Student: Which surface of the target, the ribonuclease VapC from Actinomycetota, does this 82-residue minibinder cover?

Target sequence: MAGDPAARRAYLDASAAVKLVLVEPESATLRAFLEPMATMSSSELLKAELVRAVRRRAEAVEWSRGRLLDKATELLDVMDLFTLDGAVFSLAGHLDPVSVRALDALHVATALQVAPLRAFVSYDRRQLDAARRAGLSTVSPGAEAA

Starting binder: MLELLDPIEEEFDKESDVPDLTLEEKLELYVEFYFLLREVYEEVSKSASEEELEKLDEKYERIEDKIDKKMQEAMKLMAEEQ

Here is the predicted structure of the unmutated complex.
């Protein structure tokens, strides 16, 4: 009864999703954290954000751009991506705007409407701060170790 | 090759402040420009040298920032209407 893993959802922003496409220090811990989740969710914004995040990181790992884009597409195909609508836009406008870019606020607003949400997964400090202020349960698997 | 992003920015500048659109319509339009910017960036970057990529990234980020600011403004106004 405590914890129903079959009903659990994780929401990922681009900083988290990129670690599922590339092999980074946190990737193994992140994959282990996500294993019991029923779904991985995000905003349709991730389609645009993930491609660029992967490309910028590809220079460091010397993989072909085509291979990395294929991996990103495969990830996006298995995620539940939620569209933006007026309710999401309005909710994002109520969030703390001082430290939050519009795209970050849209992720938080989308996550607030994806219920039940077990975890908001990010490695970006501004994104995490916005999600935490909104009452979401935030995690950065592998980044708390050391 | 950097100039291939210019039409997107020019069209965004023309369309972003047209008074005929509701705030939600503006936000939908801004999101469409964001996706278009990404698609064109992706295509252009396929043939860019490392030096060209650095300049392309700077231009992409500047245009993305412009779109982001308009989205923030519209979202705040939309929230105030509720």
């Amino acid at each position: 009864m405590a914890g129903d893993p079959a009903a659990r959802r994780a929401y990922l922003d681009a900083s988290a999703a990129v670690k599922l496409v590339l092999v980074e220090p946190e990737s193994a811990t992140l994959r282990a954290f996500l294993e019991p989740m029923a779904t991985m969710s995000s905003s349709e914004l991730l389609k645009a954000e993930l491609v660029r995040a992967v490309r910028r990181r590809a220079e460091a790992v010397e993989w072909s751009r085509g291979r990395l884009l294929d991996k990103a597409t495969e990830l996006l195909d298995v995620m539940d991506l939620f569209t933006l609508d007026g309710a999401v836009f309005s909710l994002a406008g109520h969030l703390d705007p001082v430290s939050v870019r519009a795209l970050d606020a849209l992720h938080v607003a989308t996550a607030l409407q994806v219920a039940p949400l077990r975890a908001f997964v990010s490695y970006d400090r501004r994104q995490l701060d916005a999600a935490r202020r909104a009452g979401l349960s935030t995690v950065s698997p592998g980044a708390e170790a050391a | 090759m950097l100039e291939l992003l210019d039409p997107i920015e020019e069209e965004f500048d023309k369309e972003s402040d047209v008074p005929d659109l509701t705030l939600e319509e503006k936000l939908e339009l801004y999101v469409e420009f964001y996706f278009l910017l990404r698609e064109v960036y992706e295509e252009v970057s396929k043939s860019a040298s490392e030096e060209e990529l650095e300049k392309l990234d700077e231009k992409y980020e500047r245009i993305e920032d412009k779109i982001d600011k308009k989205m923030q403004e519209a979202m705040k106004l939309m929230a105030e209407e509720q």

Tutor: The binder's second and third helices lie across a mostly helical face. It includes a hydrophobic patch around the target's Leu45, Phe89 and Leu103, and the positively charged Arg52 and Arg101. All structures and outcomes here come from computation, not measurement.

Student: Is p.Tyr34Phe in the binder beneficial, detrimental or neutral?

Tutor: Neutral, by prediction. In the second helix, Tyr34 rests against the target's Leu45 and Leu103, while phenylalanine keeps only Leu103. Binder Arg38 and Glu50 gain polar contacts elsewhere, which may compensate. Tyrosine stays.

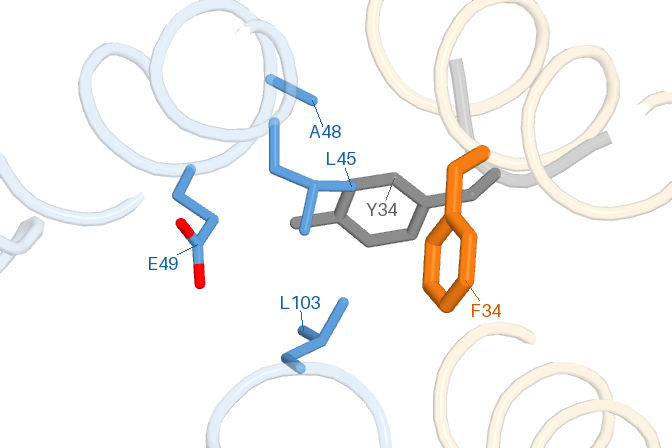
The p.Tyr34Phe site with target Leu45 and Leu103, showing the old side chain in gray, the new in orange and target residues in blue. Here and below, any dashes link polar atoms that lie close in one sampled model; a bond that most other predictions lack is treated as absent in the text.

Student: With p.Glu28His, is binding tightened or loosened?

Tutor: Tightened, by the look of the model. Glu28, in the second helix, only grazes the target's Phe89, whereas histidine packs against it. A ring probably suits that aromatic neighbor better than a carboxylate does. This design becomes the parent sequence.

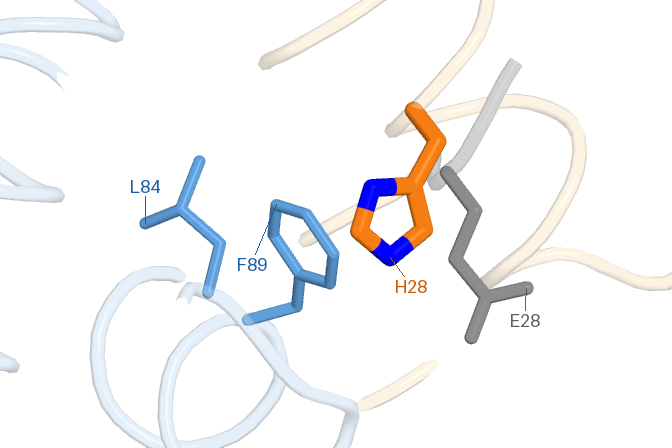
The p.Glu28His site with target Leu84 and Phe89.

Student: How does p.Met75Phe stack up against that parent sequence?

Tutor: Roughly level in predicted binding. Met75, in the third helix, touches the target's Ala92, Ala102 and Leu106. Phenylalanine keeps these and adds Phe89, but binder Val31 loses target Leu84 amid other small rearrangements. Either hydrophobic side chain seems to fit, and methionine stays.

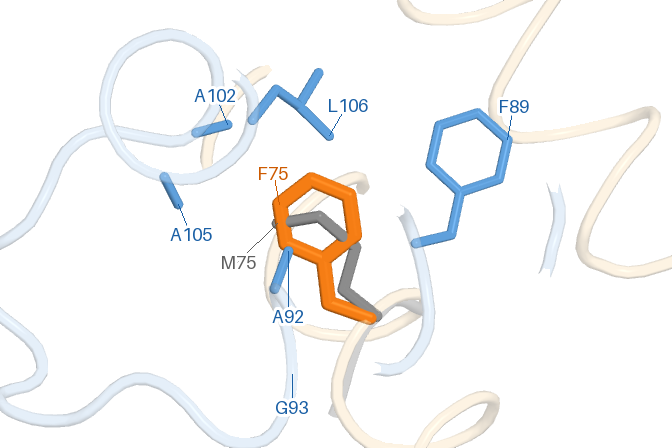
The p.Met75Phe site with target Phe89, Ala92, Ala102 and Leu106.

Student: Imagine a version differing only by p.Ala79Asn. How would its affinity compare?

Tutor: Its predicted affinity is far lower. Ala79, late in the third helix, sits against the target's Gly93 and His94. Asparagine hydrogen-bonds to His94 and the Gly93 backbone, but its extra bulk may be hard to house where the helices meet. Alanine stays.

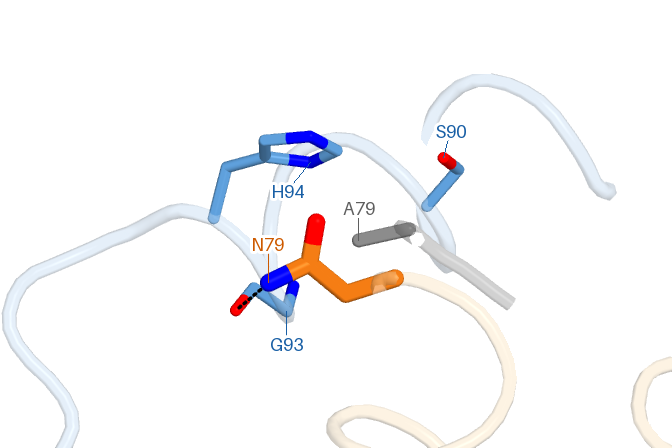
The p.Ala79Asn site with target Gly93 and His94.

Student: Which label fits p.Glu42Asp?

Tutor: Beneficial, the prediction says. Glu42, in the second helix, has no lasting contact with the target. Aspartate meets the target's Arg52 and forms a salt bridge. The charge is unchanged, so the shorter side chain presumably positions it better. This is the new parent sequence.

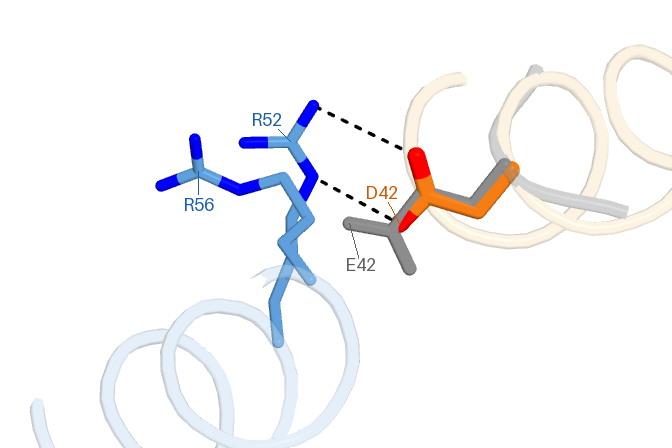
The p.Glu42Asp site with target Arg52 and Arg56.

Student: Does p.Met78Leu tighten or loosen binding?

Tutor: It loosens it, in the model. Met78, in the third helix, lies against the target's Gly86, Phe89 and Ser90. Leucine is also hydrophobic but loses Gly86, perhaps because its branched side chain has less reach. Methionine stays.

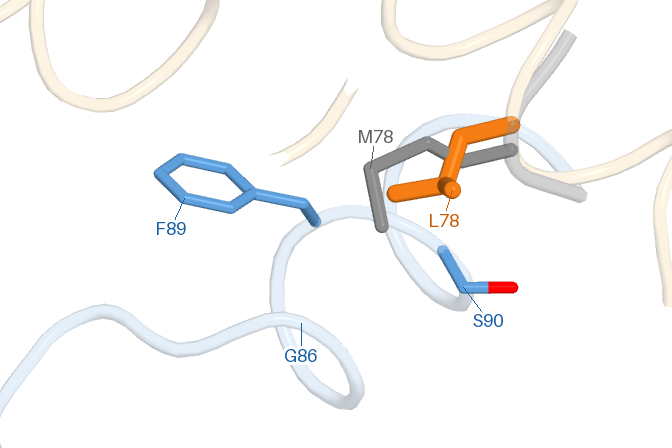
The p.Met78Leu site with target Gly86, Phe89 and Ser90.

Student: Where does p.Leu27Phe stand against the parent sequence?

Tutor: Far behind in predicted binding. Leu27, in the second helix, contacts the target's Phe89. Phenylalanine meets Leu106 instead, and the whole binder shifts. Binder Glu32 and Glu39 gain salt bridges to target Arg52, but binder Glu24 loses its hydrogen bond to the target's Gly86 backbone. The ring may be too bulky here, and leucine stays.

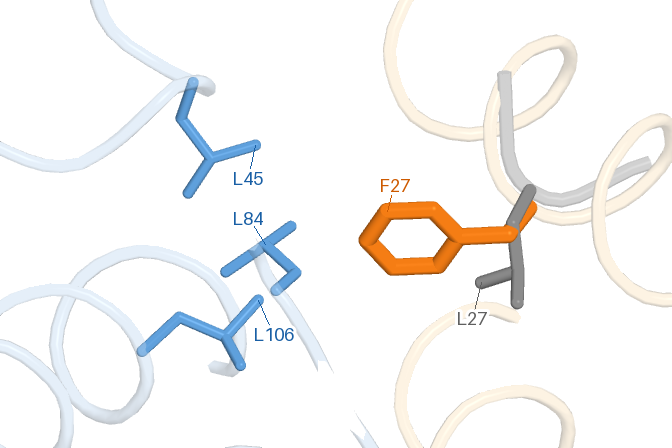
The p.Leu27Phe site with target Leu45, Leu84 and Leu106, the old binder laid onto the new pose.

Student: Suppose the only difference is p.Glu24Lys. What happens to affinity?

Tutor: It is predicted to fall sharply. Early in the second helix, Glu24 hydrogen-bonds to the target's Gly86 backbone and touches Gly86 and Phe89. Lysine keeps only the touch on Gly86. A carboxylate can accept a bond from a backbone NH and lysine's charged amine cannot, which may explain the loss. Glutamate stays.

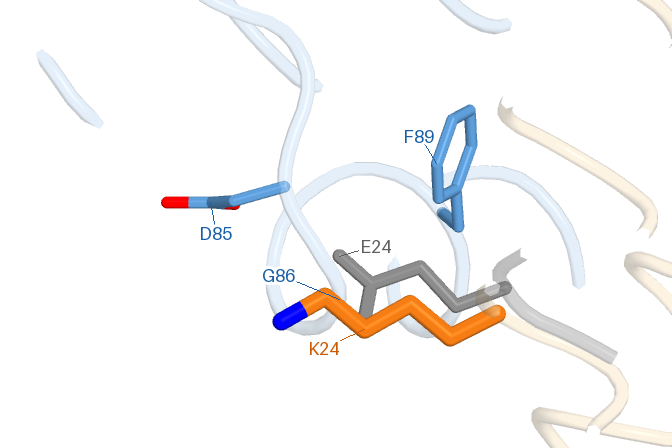
The p.Glu24Lys site with target Asp85, Gly86 and Phe89.

Student: What label does p.Ala79Asn get now that the parent sequence carries Asp42?

Tutor: Strongly detrimental again, by prediction. Asparagine hydrogen-bonds to the target's Ser90 and His94 but gives up alanine's contact with Gly93, and binder Asp68 loses its salt bridge to target Arg101. New hydrogen bonds apparently cannot make up for a poorer fit, so alanine remains.

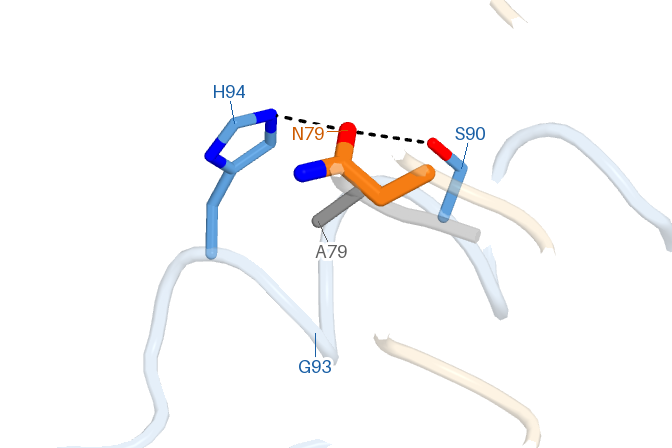
The p.Ala79Asn site with target Ser90, Gly93 and His94.

Student: Is binding tighter or looser with p.Glu64Lys?

Tutor: Seemingly neither, in the model. Glu64, in the third helix, only brushes the target's Arg101, and lysine makes no persistent contact. Binder Asp65 and Asp68 lose their salt bridges to Arg101, so the contacts don't explain the even result. Glutamate stays.

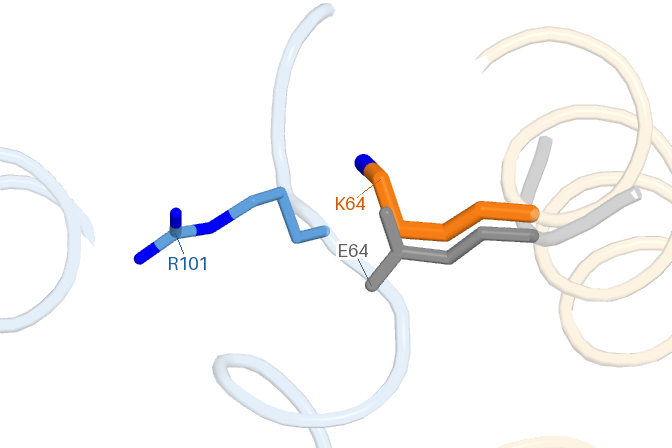
The p.Glu64Lys site with target Arg101.

Student: And how does p.Glu64Ile stack up?

Tutor: About level with the parent sequence in predicted binding. Isoleucine also makes no lasting contact, and binder Asp68 again loses its bridge to target Arg101. Acidic, basic and hydrophobic residues fare alike, suggesting that this position contributes little. The replacement is not kept.

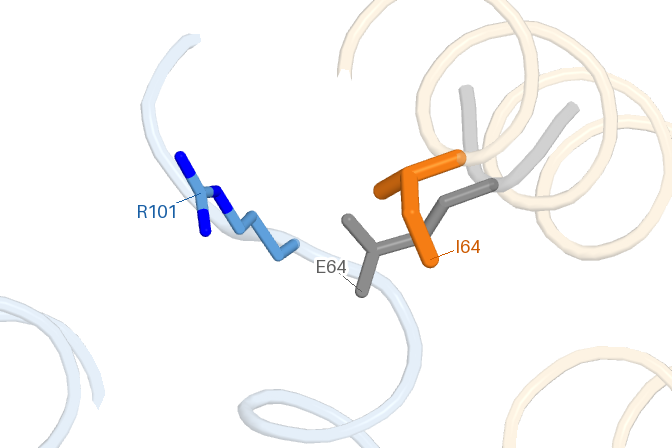
The p.Glu64Ile site with target Arg101.

Student: Picture the parent sequence with just p.Ala79Arg. How does affinity compare?

Tutor: It is expected to be much lower. Arginine touches the target's His94 but loses Gly93, and binder Asp42 loses its bridge to target Arg52. Together with asparagine, this suggests too little room for larger polar side chains. Alanine stays.

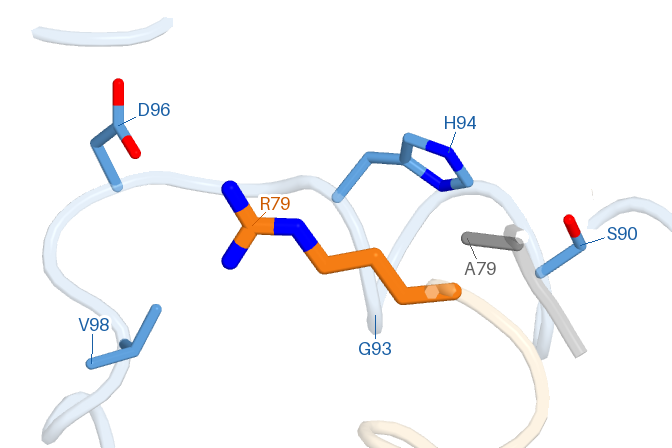
The p.Ala79Arg site with target Ser90, Gly93 and His94.

Student: How would you label p.Arg38Val?

Tutor: Predicted to be beneficial. Arg38, in the second helix, lies against the target's Arg52, putting like charges together. Valine instead packs against the target's Ala48 and Val51, and binder Tyr34 gains contact with target Leu45 and Ala48. Relieving repulsion and adding hydrophobic contact plausibly outweigh the losses, which include the bridge from binder Asp42 to Arg52. This design becomes the parent sequence.

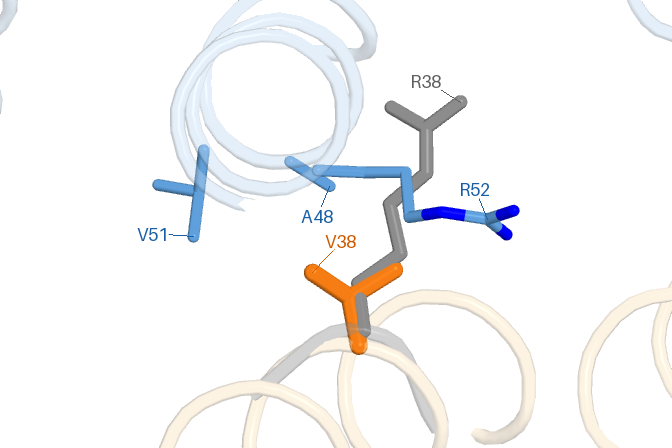
The p.Arg38Val site with target Ala48, Val51 and Arg52, the old binder laid onto the new pose.

Student: Does p.Lys76Arg tighten the hold or loosen it?

Tutor: Neither, judging by the prediction. In the third helix, both residues lie against the target's Val98, a loop residue, and hydrogen-bond to its backbone. Either long, basic side chain seems able to do that job. Lysine stays.

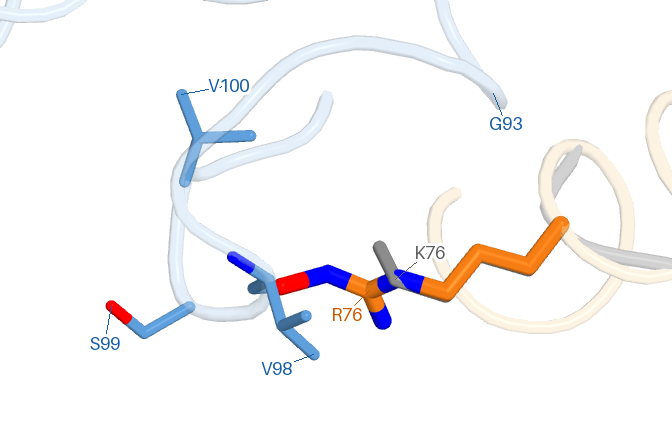
The p.Lys76Arg site with target Val98, Ser99 and Val100.

Student: How does p.Leu27Phe fare against the parent sequence that includes Val38?

Tutor: Far behind again in predicted binding. This time phenylalanine keeps leucine's contact with target Phe89 and adds Leu106. Yet binder Glu24 loses Phe89 and, once more, its hydrogen bond to Gly86. The ring probably disturbs that neighboring anchor in both designs. Leucine remains.

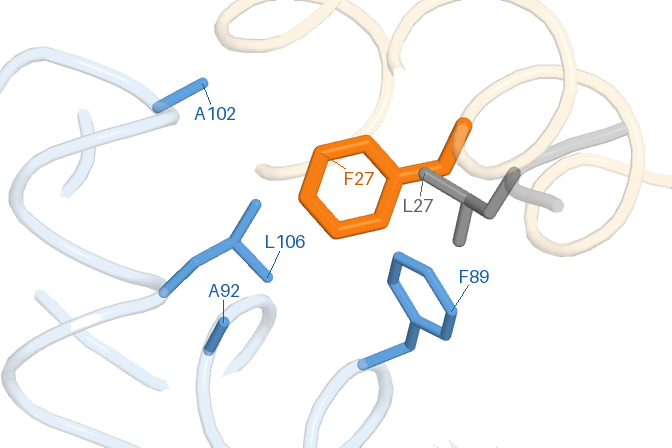
The p.Leu27Phe site with target Phe89 and Leu106.

Student: Imagine changing only p.Met78Phe. How would affinity compare?

Tutor: Predicted affinity is roughly unchanged. Phenylalanine keeps methionine's contacts with the target's Gly86, Phe89 and Ser90, though binder Glu24 loses Phe89. Unlike leucine, it reaches Gly86, supporting the idea that reach matters here. Methionine stays.

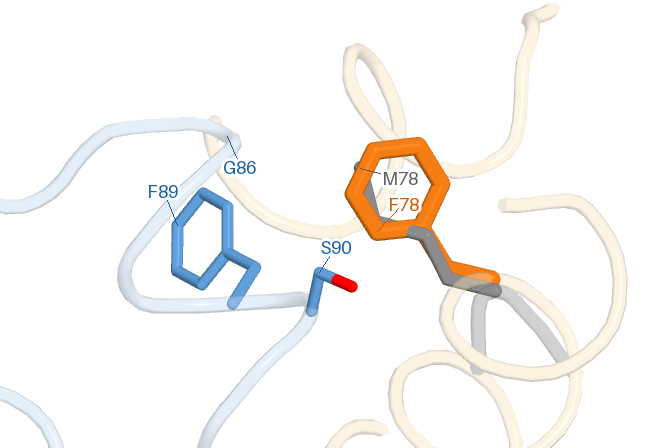
The p.Met78Phe site with target Gly86, Phe89 and Ser90.

Student: Which design is best overall?

Tutor: The one carrying p.Glu28His + p.Arg38Val + p.Glu42Asp. It is predicted to bind far better than the start, with a confidently modelled interface.

Final binder: MLELLDPIEEEFDKESDVPDLTLEEKLHLYVEFYFLLVEVYDEVSKSASEEELEKLDEKYERIEDKIDKKMQEAMKLMAEEQ

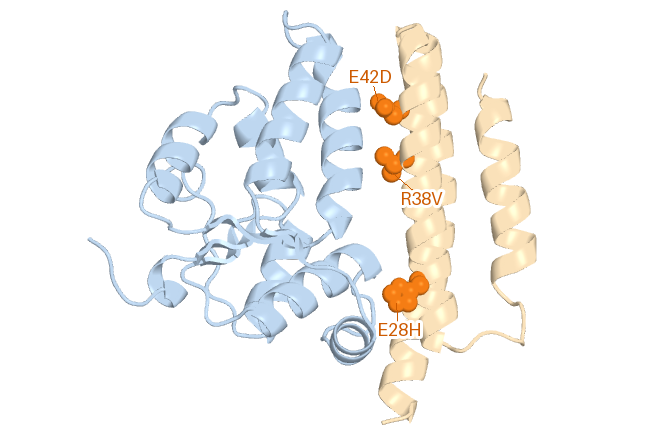
The final complex, with the target pale blue, the binder pale orange and the side chains changed from the start as orange spheres.

Student: So what does this target want from a binder?

Tutor: The predictions favor snug packing around the target's Phe89, supplied by binder Leu27, His28, Val31 and a far-reaching hydrophobic residue at 78. Binder Tyr34, Phe35 and the small, nonpolar Val38 cover the stretch from target Leu45 to Val51, while methionine or phenylalanine at 75 meets target Ala92, Ala102 and Leu106. Binder Glu24 bonds to the target's Gly86 backbone, and Ala79 fits against Gly93 and His94.

Acidic residues face the target's arginines. In the final model, binder Asp42 pairs with Arg55, Asp57 and Glu61 with Arg52, and Asp65 and Asp68 with Arg101, although those last bridges can be lost at little predicted cost. Binder position 64 is tolerant, and 76 accepts lysine or arginine.

The predictions argue against positive charge at binder position 24 or 38, phenylalanine at 27, leucine at 78, and larger polar residues at 79, even when they add hydrogen bonds.